Biochemist: How does a nanobody grip a site that mixes acidic side chains, hydrophobic patches and exposed backbone? That is the problem on this putative DNA-binding HNH endonuclease from Perisivirus Pr.

Target sequence: MDYDCISKLIKYSPESGKLFWVKRDDVCKSWNTRYAGKEAFTATLNGYKYGKILGKNYYAHRIAWLIMNGEFADEIDHIDGNRSNNIYNNLRSVSHQNNMKKYNYAVKQ

Starting nanobody: DVQLQASGGGSVQAGGSLRLSCVASQNIVSKYVMGWYRQVPGSQRERVALINPQVIDYAGSVEGRFTISRDNAKNSIYLQMNNLKPEDSAVYYCRATRGTAYWGQGTQVTVSS

Backbone model:
Amino acid sequence: MDYDCISKLIKYSPESGKLFWVKRDDVCKSWNTRYAGKEAFTATLNGYKYGKILGKNYYAHRIAWLIMNGEFADEIDHIDGNRSNNIYNNLRSVSHQNNMKKYNYAVKQ
Amino acid sequence: DVQLQASGGGSVQAGGSLRLSCVASQNIVSKYVMGWYRQVPGSQRERVALINPQVIDYAGSVEGRFTISRDNAKNSIYLQMNNLKPEDSAVYYCRATRGTAYWGQGTQVTVSS
């Protein structure tokens, strides 16, 4: 599932670290009454916020990164060590392999 | 494929201003995650500013001094850089992303003391 799909379903607040369900025209009114505008990804797994989008599980920090950057990161670190704090300035992409791939890609382009 | 053309770099004294422009080859600016990044030799590219359909975001080091904007009719984004400091000297790159990232060629900004 990519940026185009997810960004139409989820809104991210980088200042609060929260994700919210977006109002949808492709669902019944009762779904929108129950979920639209309300916080998504409120469940936790091993301290990480997580949830489902169209039957598939995601960590909240990966969705937040995707919405802000337009692509998934390989790994995301929580700078303050609090796995539930998804304020954007608390997230950083960390990867030796990802850094190597970006360098090689940029050089060839 | 998307091509990005960045311009507006140059040399300026500390405290001065510059405006960077990035023109995309396709009508994408309203739908893509658009951004400015900068890089000094020997370092990784760092985020400066992002603009997407949901939010505008700045790196802490430039907040209050830099402003990202877009003009959908011209398929362009801009970076207004005010109160420039020597540490802002870098090659500035524009980026467009919608699942796949596209990079401009970069424009040099040099800020003298």
């Amino acid at each position: 599932m990519d940026y185009d799909c997810i960004s139409k379903l989820i809104k991210y607040s980088p200042e609060s670290g929260k994700l919210f369900w977006v109002k949808r025209d492709d669902v019944c009114k009762s779904w929108n009454t129950r979920y639209a505008g309300k916080e998504a990804f409120t469940a936790t797994l091993n301290g990480y916020k997580y949830g489902k989008i169209l039957g598939k599980n995601y960590y909240a920090h990966r969705i937040a990164w995707l919405i802000m950057n337009g692509e998934f990161a390989d790994e995301i670190d929580h700078i303050d060590g609090n796995r539930s704090n998804n304020i954007y300035n608390n997230l950083r992409s960390v990867s030796h392999q990802n850094n190597m791939k970006k360098y090689n890609y940029a050089v060839k382009q | 494929d998307v091509q990005l053309q960045a311009s507006g770099g140059g040399s300026v004294q500390a405290g001065g201003s510059l405006r960077l422009s990035c023109v995309a080859s396709q009508n994408i600016v309203s739908k893509y995650v658009m951004g400015w990044y900068r890089q000094v030799p020997g370092s990784q590219r760092e985020r400066v500013a992002l603009i997407n359909p949901q939010v505008i975001d700045y790196a802490g080091s430039v907040e209050g001094r830099f402003t990202i904007s877009r003009d959908n009719a011209k398929n362009s984004i801009y970076l207004q850089m005010n109160n420039l400091k020597p540490e802002d000297s870098a090659v500035y790159y524009c980026r467009a992303t919608r699942g796949t990232a596209y990079w401009g060629q970069g424009t040099q900004v040099t800020v003298s003391s």

Structural biologist: Charge, shape and hydrogen bonding all need considering. Every structure and outcome we discuss is computed, and none is measured. Numbering runs sequentially along each chain, without an antibody scheme. Mutations are always in the nanobody, and each variant is compared with the working design, the best so far.

Biochemist: Take Q54H/D57E, in CDR2. Gln54 hydrogen-bonds to the target backbone at Ser7, Ile10 and Tyr12 and rests against Lys11. Asp57 lies on the target's Met68 and Tyr88.

Structural biologist: It ranks far lower, with no reliable pose. Histidine probably cannot reproduce glutamine's backbone bonds, though the longer acid may share the blame.

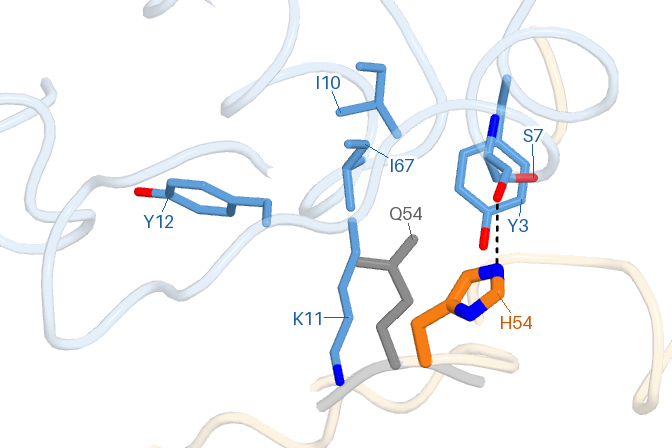
Q54H near target Ser7, Ile10, Lys11 and Tyr12, with the old side chain gray, the new one orange and target residues blue. Dashes in these pictures mark polar contacts in a single prediction; the text goes by what most predictions agree on, which may be fewer bonds.

Biochemist: What about R98S/G99A/A101M, in CDR3? Arg98 forms a salt bridge with target Asp4, Gly99 bonds backbone to backbone with Gly70, and Ala101 grazes Glu71.

Structural biologist: This ranks far lower too, and its placement is uncertain. Serine cannot make the salt bridge, and alanine may disturb a backbone shape that glycine allows.

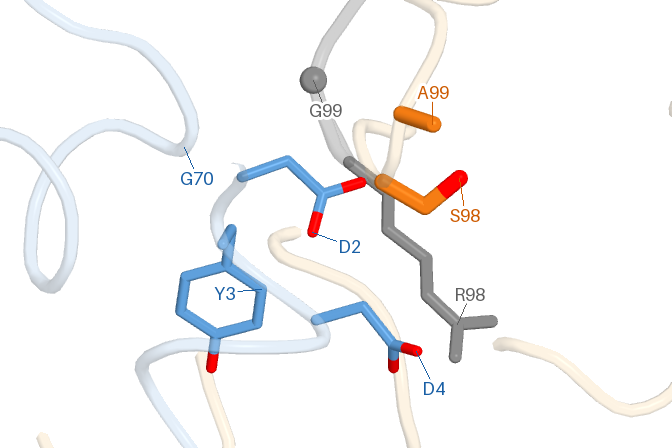
R98S/G99A beside target Asp2, Tyr3, Asp4 and Gly70.

Biochemist: And K31M? Lys31, in CDR1, only brushes target Tyr3.

Structural biologist: The ranking is essentially unchanged, so lysine stays. Methionine also just brushes Tyr3, while nanobody Val33 picks up target Met68. The charge here seems to matter little.

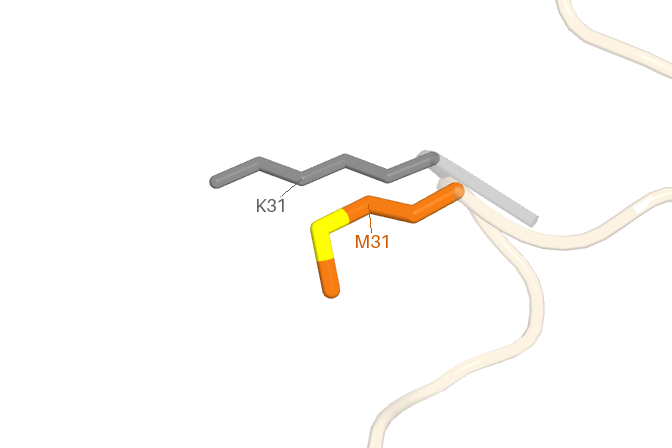
K31M, with no target residue close enough to draw.

Biochemist: T97Y replaces a CDR3 threonine that sits against target Asn69, Gly70 and Glu71.

Structural biologist: It ranks lower, without a dependable pose. The ring is probably too bulky so close to that stretch of the target.

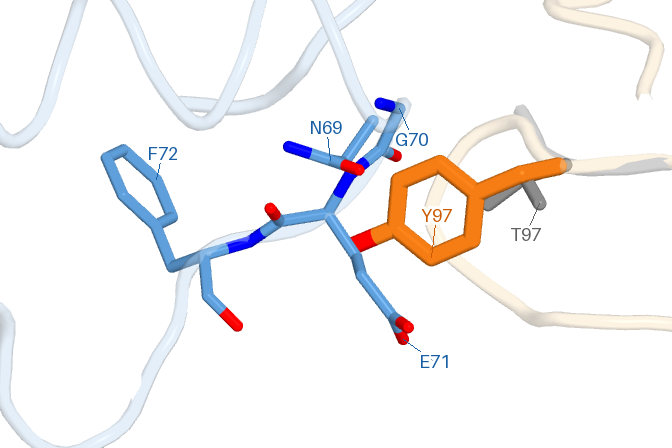
T97Y laid onto the earlier design's pose, by target Asn69, Gly70, Glu71 and Phe72.

Biochemist: Next is N52R/P53I/R95N. In CDR2, Asn52 bonds to the backbone of target Ile67 and Pro53 skims Tyr3. In CDR3, Arg95 bonds to the Asn69 backbone and pairs with Glu71.

Structural biologist: The variant ranks far lower and finds no convincing pose. It alters a backbone-binding amide and removes a salt bridge, and either could be costly.

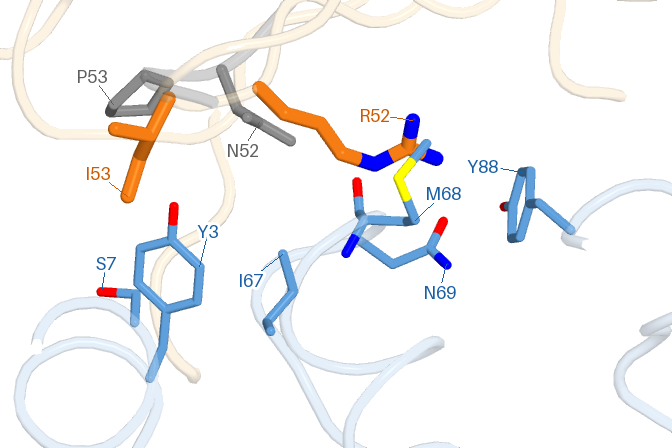
N52R/P53I laid onto the earlier design's pose, near target Tyr3, Ile67 and Met68.

Biochemist: How does N52R/D57L/G99K fare? The original residues meet the target at Ile67, at Met68 and Tyr88, and at Gly70, respectively.

Structural biologist: Far lower again, with no trustworthy placement. Long side chains at 52 and 99 may crowd close approaches to the target backbone, but no mutation is isolated.

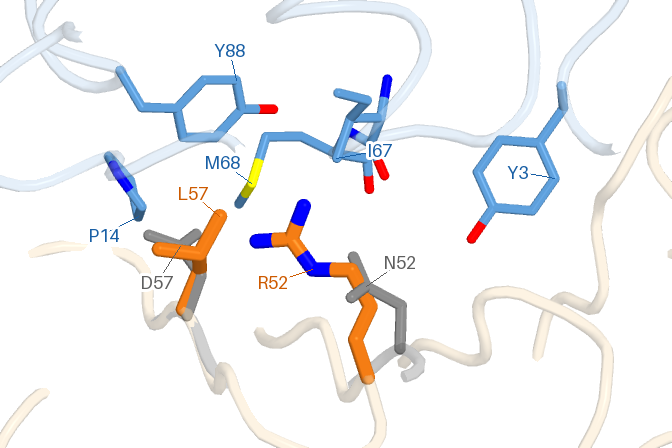
N52R/D57L laid onto the earlier design's pose, near target Ile67, Met68 and Tyr88.

Biochemist: Consider L50M/V55M/D57R, all in CDR2. Leu50 touches target Met68, Val55 touches Pro14 and Met68, and Asp57 touches Met68 and Tyr88.

Structural biologist: It ranks far higher and becomes the working design. Both methionines keep the old contacts. Arg57 does too, adding Pro14, a salt bridge with Glu15 and a hydrogen bond to Asn89. Framework Arg47 leaves target Tyr88 to bond with Asn69 and the Met68 backbone, while nanobody Thr97 loses Asn69 and Glu71. Swapping an acid for a base near Glu15 is a plausible reason, though the methionines may contribute.

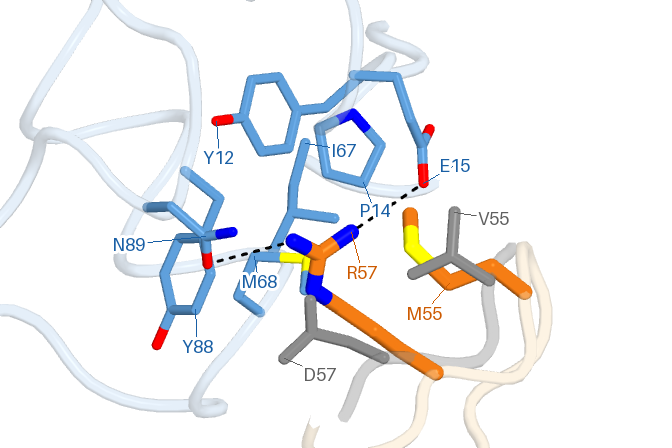
D57R/V55M among target Pro14, Glu15, Met68, Tyr88 and Asn89.

Biochemist: Then T97V/A101G? Thr97 now rests only on target Gly70, and Ala101 has a glancing contact with Glu71.

Structural biologist: That ranks higher, and both mutations carry forward. Val97 covers Asn69, Gly70 and Glu71, while Gly101 makes no lasting contact. Nanobody Arg57 loses target Met68, Arg95 its bond to Asn69, and Arg98 a contact with Tyr3. Valine may fit more snugly, or glycine may relax the loop.

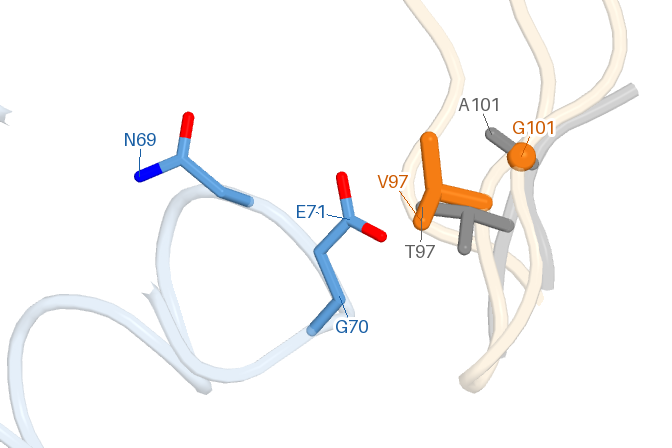
T97V/A101G beside target Asn69, Gly70 and Glu71.

Biochemist: What of P53H/R57N/R98I? Pro53 skims target Tyr3, Arg57 engages Glu15, Tyr88 and Asn89, and Arg98 pairs with Asp4.

Structural biologist: It ranks far lower, and no clear pose emerges. Removing positive charge opposite both Glu15 and Asp4 is a likely cause.

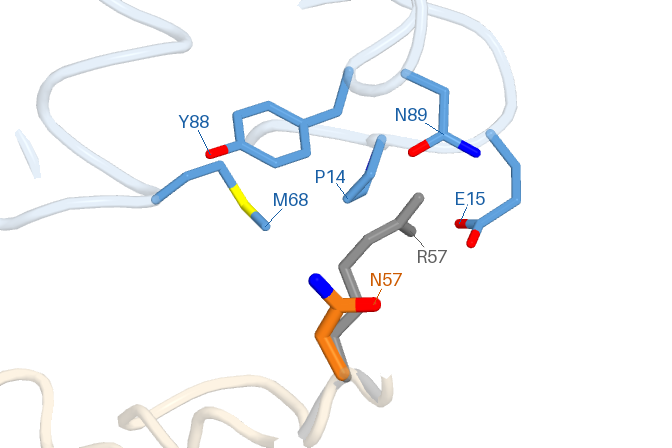
R57N laid onto the earlier design's pose, near target Glu15, Tyr88 and Asn89.

Biochemist: In M55L/V97T, Met55 starts against target Pro14 and Met68, and Val97 against Asn69, Gly70 and Glu71.

Structural biologist: It ranks about level, so the working design stands. Both replacements keep those contacts, and nanobody Arg57 regains Met68. Similar side chains seem interchangeable here, which cautions against crediting valine alone for the earlier gain.

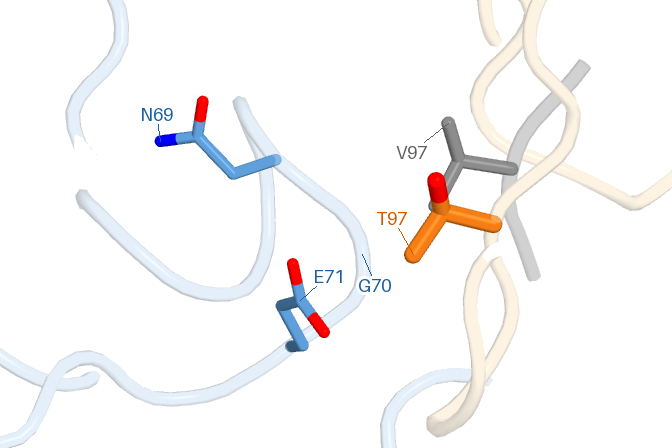
V97T beside target Asn69, Gly70 and Glu71.

Biochemist: And V33N/G99N? Val33, in CDR1, nestles against target Tyr3, Met68, Asn69 and Gly70. Gly99 has its backbone bond to Gly70.

Structural biologist: The pair ranks far lower, and the pose shifts. Asn33 keeps only Asn69, while Asn99 bonds through its backbone to Tyr3 and also bonds to the Tyr12 backbone. These new bonds apparently cannot make up for the original fit.

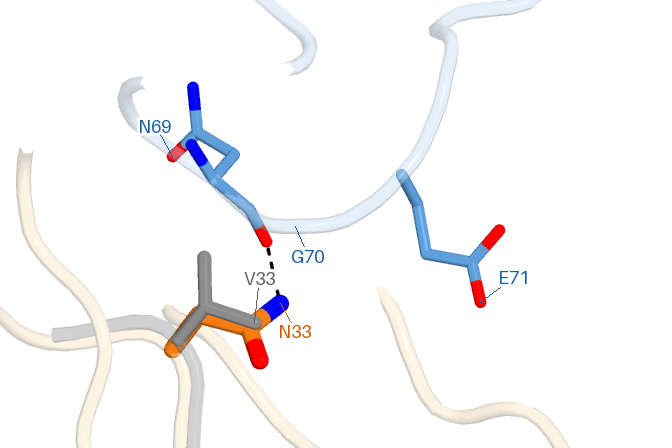
V33N near target Asn69, Gly70 and Glu71, with the old binder laid onto the new pose.

Biochemist: Q54W changes only the glutamine that bonds to the target backbone at Ser7, Ile10 and Tyr12.

Structural biologist: It ranks far lower. Tryptophan lies against Tyr3 and Ile67, and those hydrogen bonds disappear. Nanobody Arg47 loses its bond to target Met68 and Val97 loses Asn69, though Arg98 gains Tyr3. With the histidine variant, this suggests the spot needs a slender amide that a ring cannot imitate.

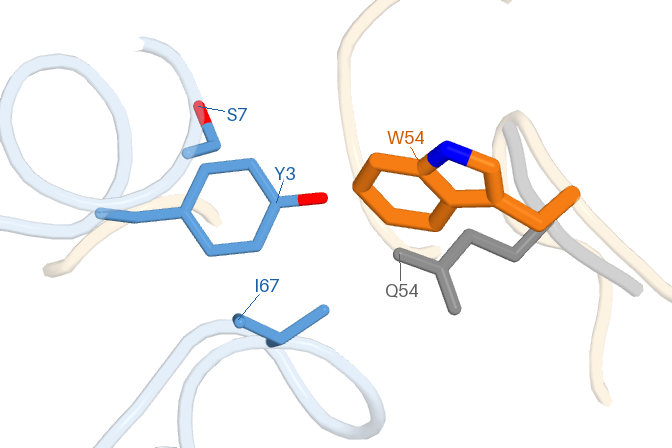
Q54W near target Tyr3, Ser7 and Ile67, with the old binder laid onto the new pose.

Biochemist: Now K31R/V33L/G101I. Lys31 grazes target Tyr3, Val33 fits against Tyr3 and Met68 through Gly70, and Gly101 has no regular partner.

Structural biologist: This one ranks far lower and lacks a reliable pose. Leucine may overfill valine's space, or isoleucine may distort CDR3.

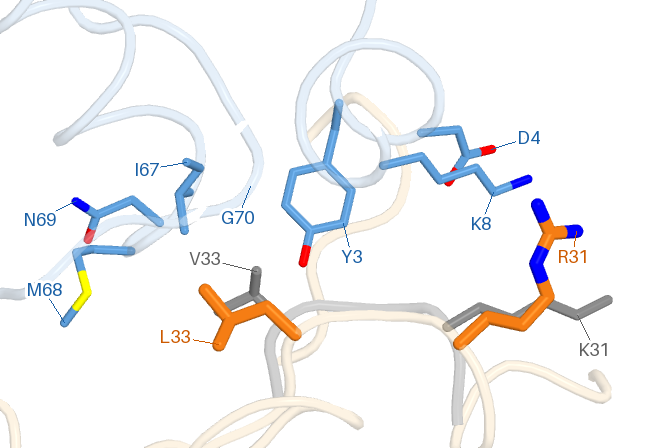
V33L/K31R laid onto the earlier design's pose, near target Tyr3, Asp4, Asn69 and Gly70.

Biochemist: How about V97L/R98N? Val97 covers target Asn69 through Glu71, and Arg98 pairs with Asp4.

Structural biologist: It ranks far lower. Leu97 loses Asn69. Asn98 bonds to Asp2 and the backbone of Tyr3 and Asp4, but forms no salt bridge. Nanobody Asn52 and Pro53 engage target Tyr3, yet Arg57 loses Tyr88 and Asn89, and Arg95 its bridge to Glu71. Neutral hydrogen bonds may be poor substitutes for charge pairs here.

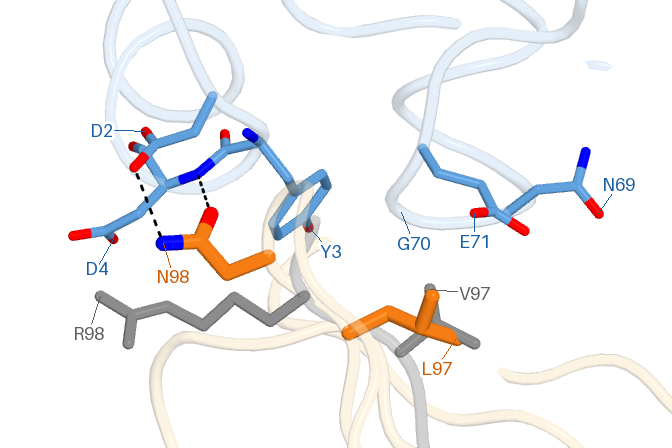
R98N/V97L near target Asp2, Tyr3, Asp4, Gly70 and Glu71.

Biochemist: P53D replaces the CDR2 proline that only skims target Tyr3.

Structural biologist: It ranks higher and joins the working design. The Asp53 backbone hydrogen-bonds to Tyr3. Nanobody Asn52 also bonds to and leans on Tyr3, and Lys31 reaches target Asp4. Proline has no backbone NH, so replacing it may supply a donor or let the loop settle. Isoleucine and histidine have that NH too, but came with other mutations that could mask a benefit.

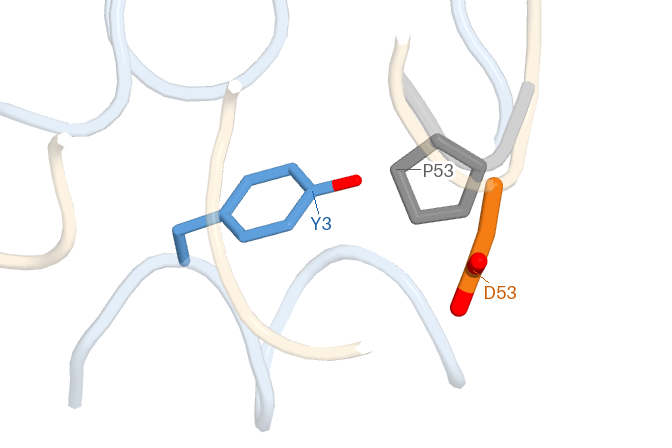
P53D beside target Tyr3.

Biochemist: Take M50W/N52I/R98N. Met50 rests on target Met68, Asn52 bonds to Tyr3 and the Ile67 backbone, and Arg98 now bridges both Asp2 and Asp4.

Structural biologist: The combination ranks far lower, with its placement unresolved. Added bulk, a lost amide and a lost charge could each be responsible.

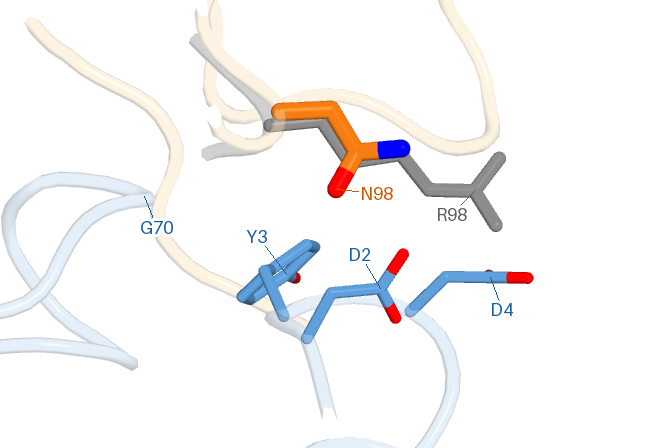
R98N laid onto the earlier design's pose, near target Asp2, Tyr3 and Asp4.

Biochemist: And V33L/D53N/G99W? Val33 touches target Tyr3, Asn69 and Gly70, while the backbones of Asp53 and Gly99 bond to Tyr3 and Gly70, respectively.

Structural biologist: Far lower, with no credible pose. Asparagine could in principle keep the backbone bond, so I suspect the extra bulk at 33 or 99.

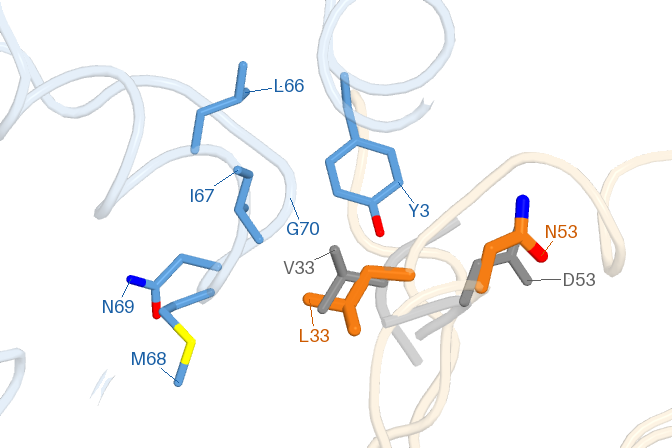
V33L/D53N near target Tyr3, Ile67, Asn69 and Gly70.

Biochemist: What happens with Y32F/R98Y? Tyr32, in CDR1, hardly meets target Tyr3, and Arg98 pairs with Asp2 and Asp4.

Structural biologist: It ranks far lower and adopts a different pose. Phe32 has no stable contact, and Tyr98 lands on Pro14, Glu15 and Met68. Losing the charge pairs probably frees CDR3, though the missing hydroxyl at 32 could also matter.

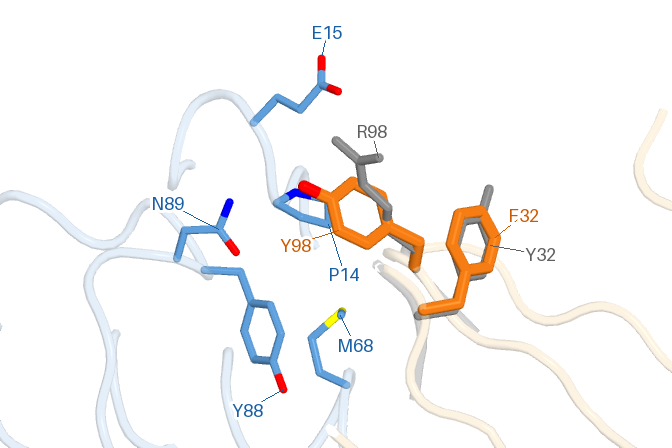
R98Y/Y32F with target Pro14, Glu15 and Met68, the old binder laid onto the new pose.

Biochemist: Which design comes out best overall?

Structural biologist: The one carrying L50M/P53D/V55M/D57R/T97V/A101G. It ranks far higher than the start, and its interface is predicted with confidence.

Final nanobody: DVQLQASGGGSVQAGGSLRLSCVASQNIVSKYVMGWYRQVPGSQRERVAMINDQMIRYAGSVEGRFTISRDNAKNSIYLQMNNLKPEDSAVYYCRAVRGTGYWGQGTQVTVSS

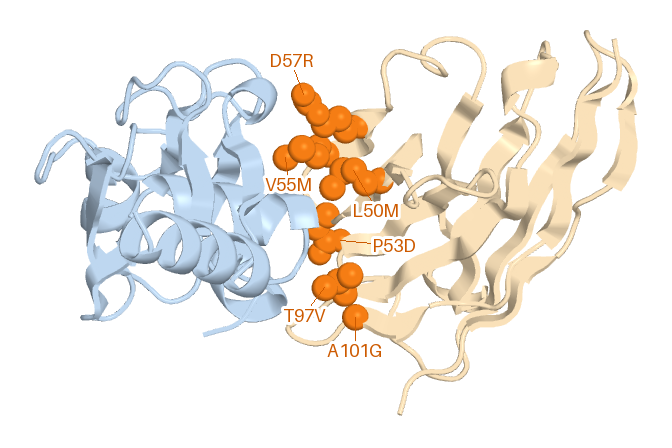
The whole final complex, target pale blue and binder pale orange, with side chains that differ from the start as orange spheres.

Biochemist: So what does this target want from a binder?

Structural biologist: The predictions favor positive charge opposite its acids: nanobody Arg98 at target Asp2 and Asp4, Arg57 at Glu15, and Arg95 at Glu71. They also favor hydrogen bonds to its backbone, from nanobody Gln54 to target Ser7, Ile10 and Tyr12, from Asn52 to Ile67, from Arg47 to Met68, and from Gly99 to Gly70. Aspartate is preferred over proline at nanobody position 53, beside target Tyr3.

For packing, they favor moderate size: methionine at nanobody position 50 and methionine or leucine at 55, over target Met68, with valine at 33 and valine or threonine at 97, against Asn69 and Gly70.

They argue most directly against tryptophan at 54 and tyrosine at 97, each tested alone. Replacing Val33, Asn52, Arg98 or Gly99 also looks best avoided, though that evidence comes only from combined mutations.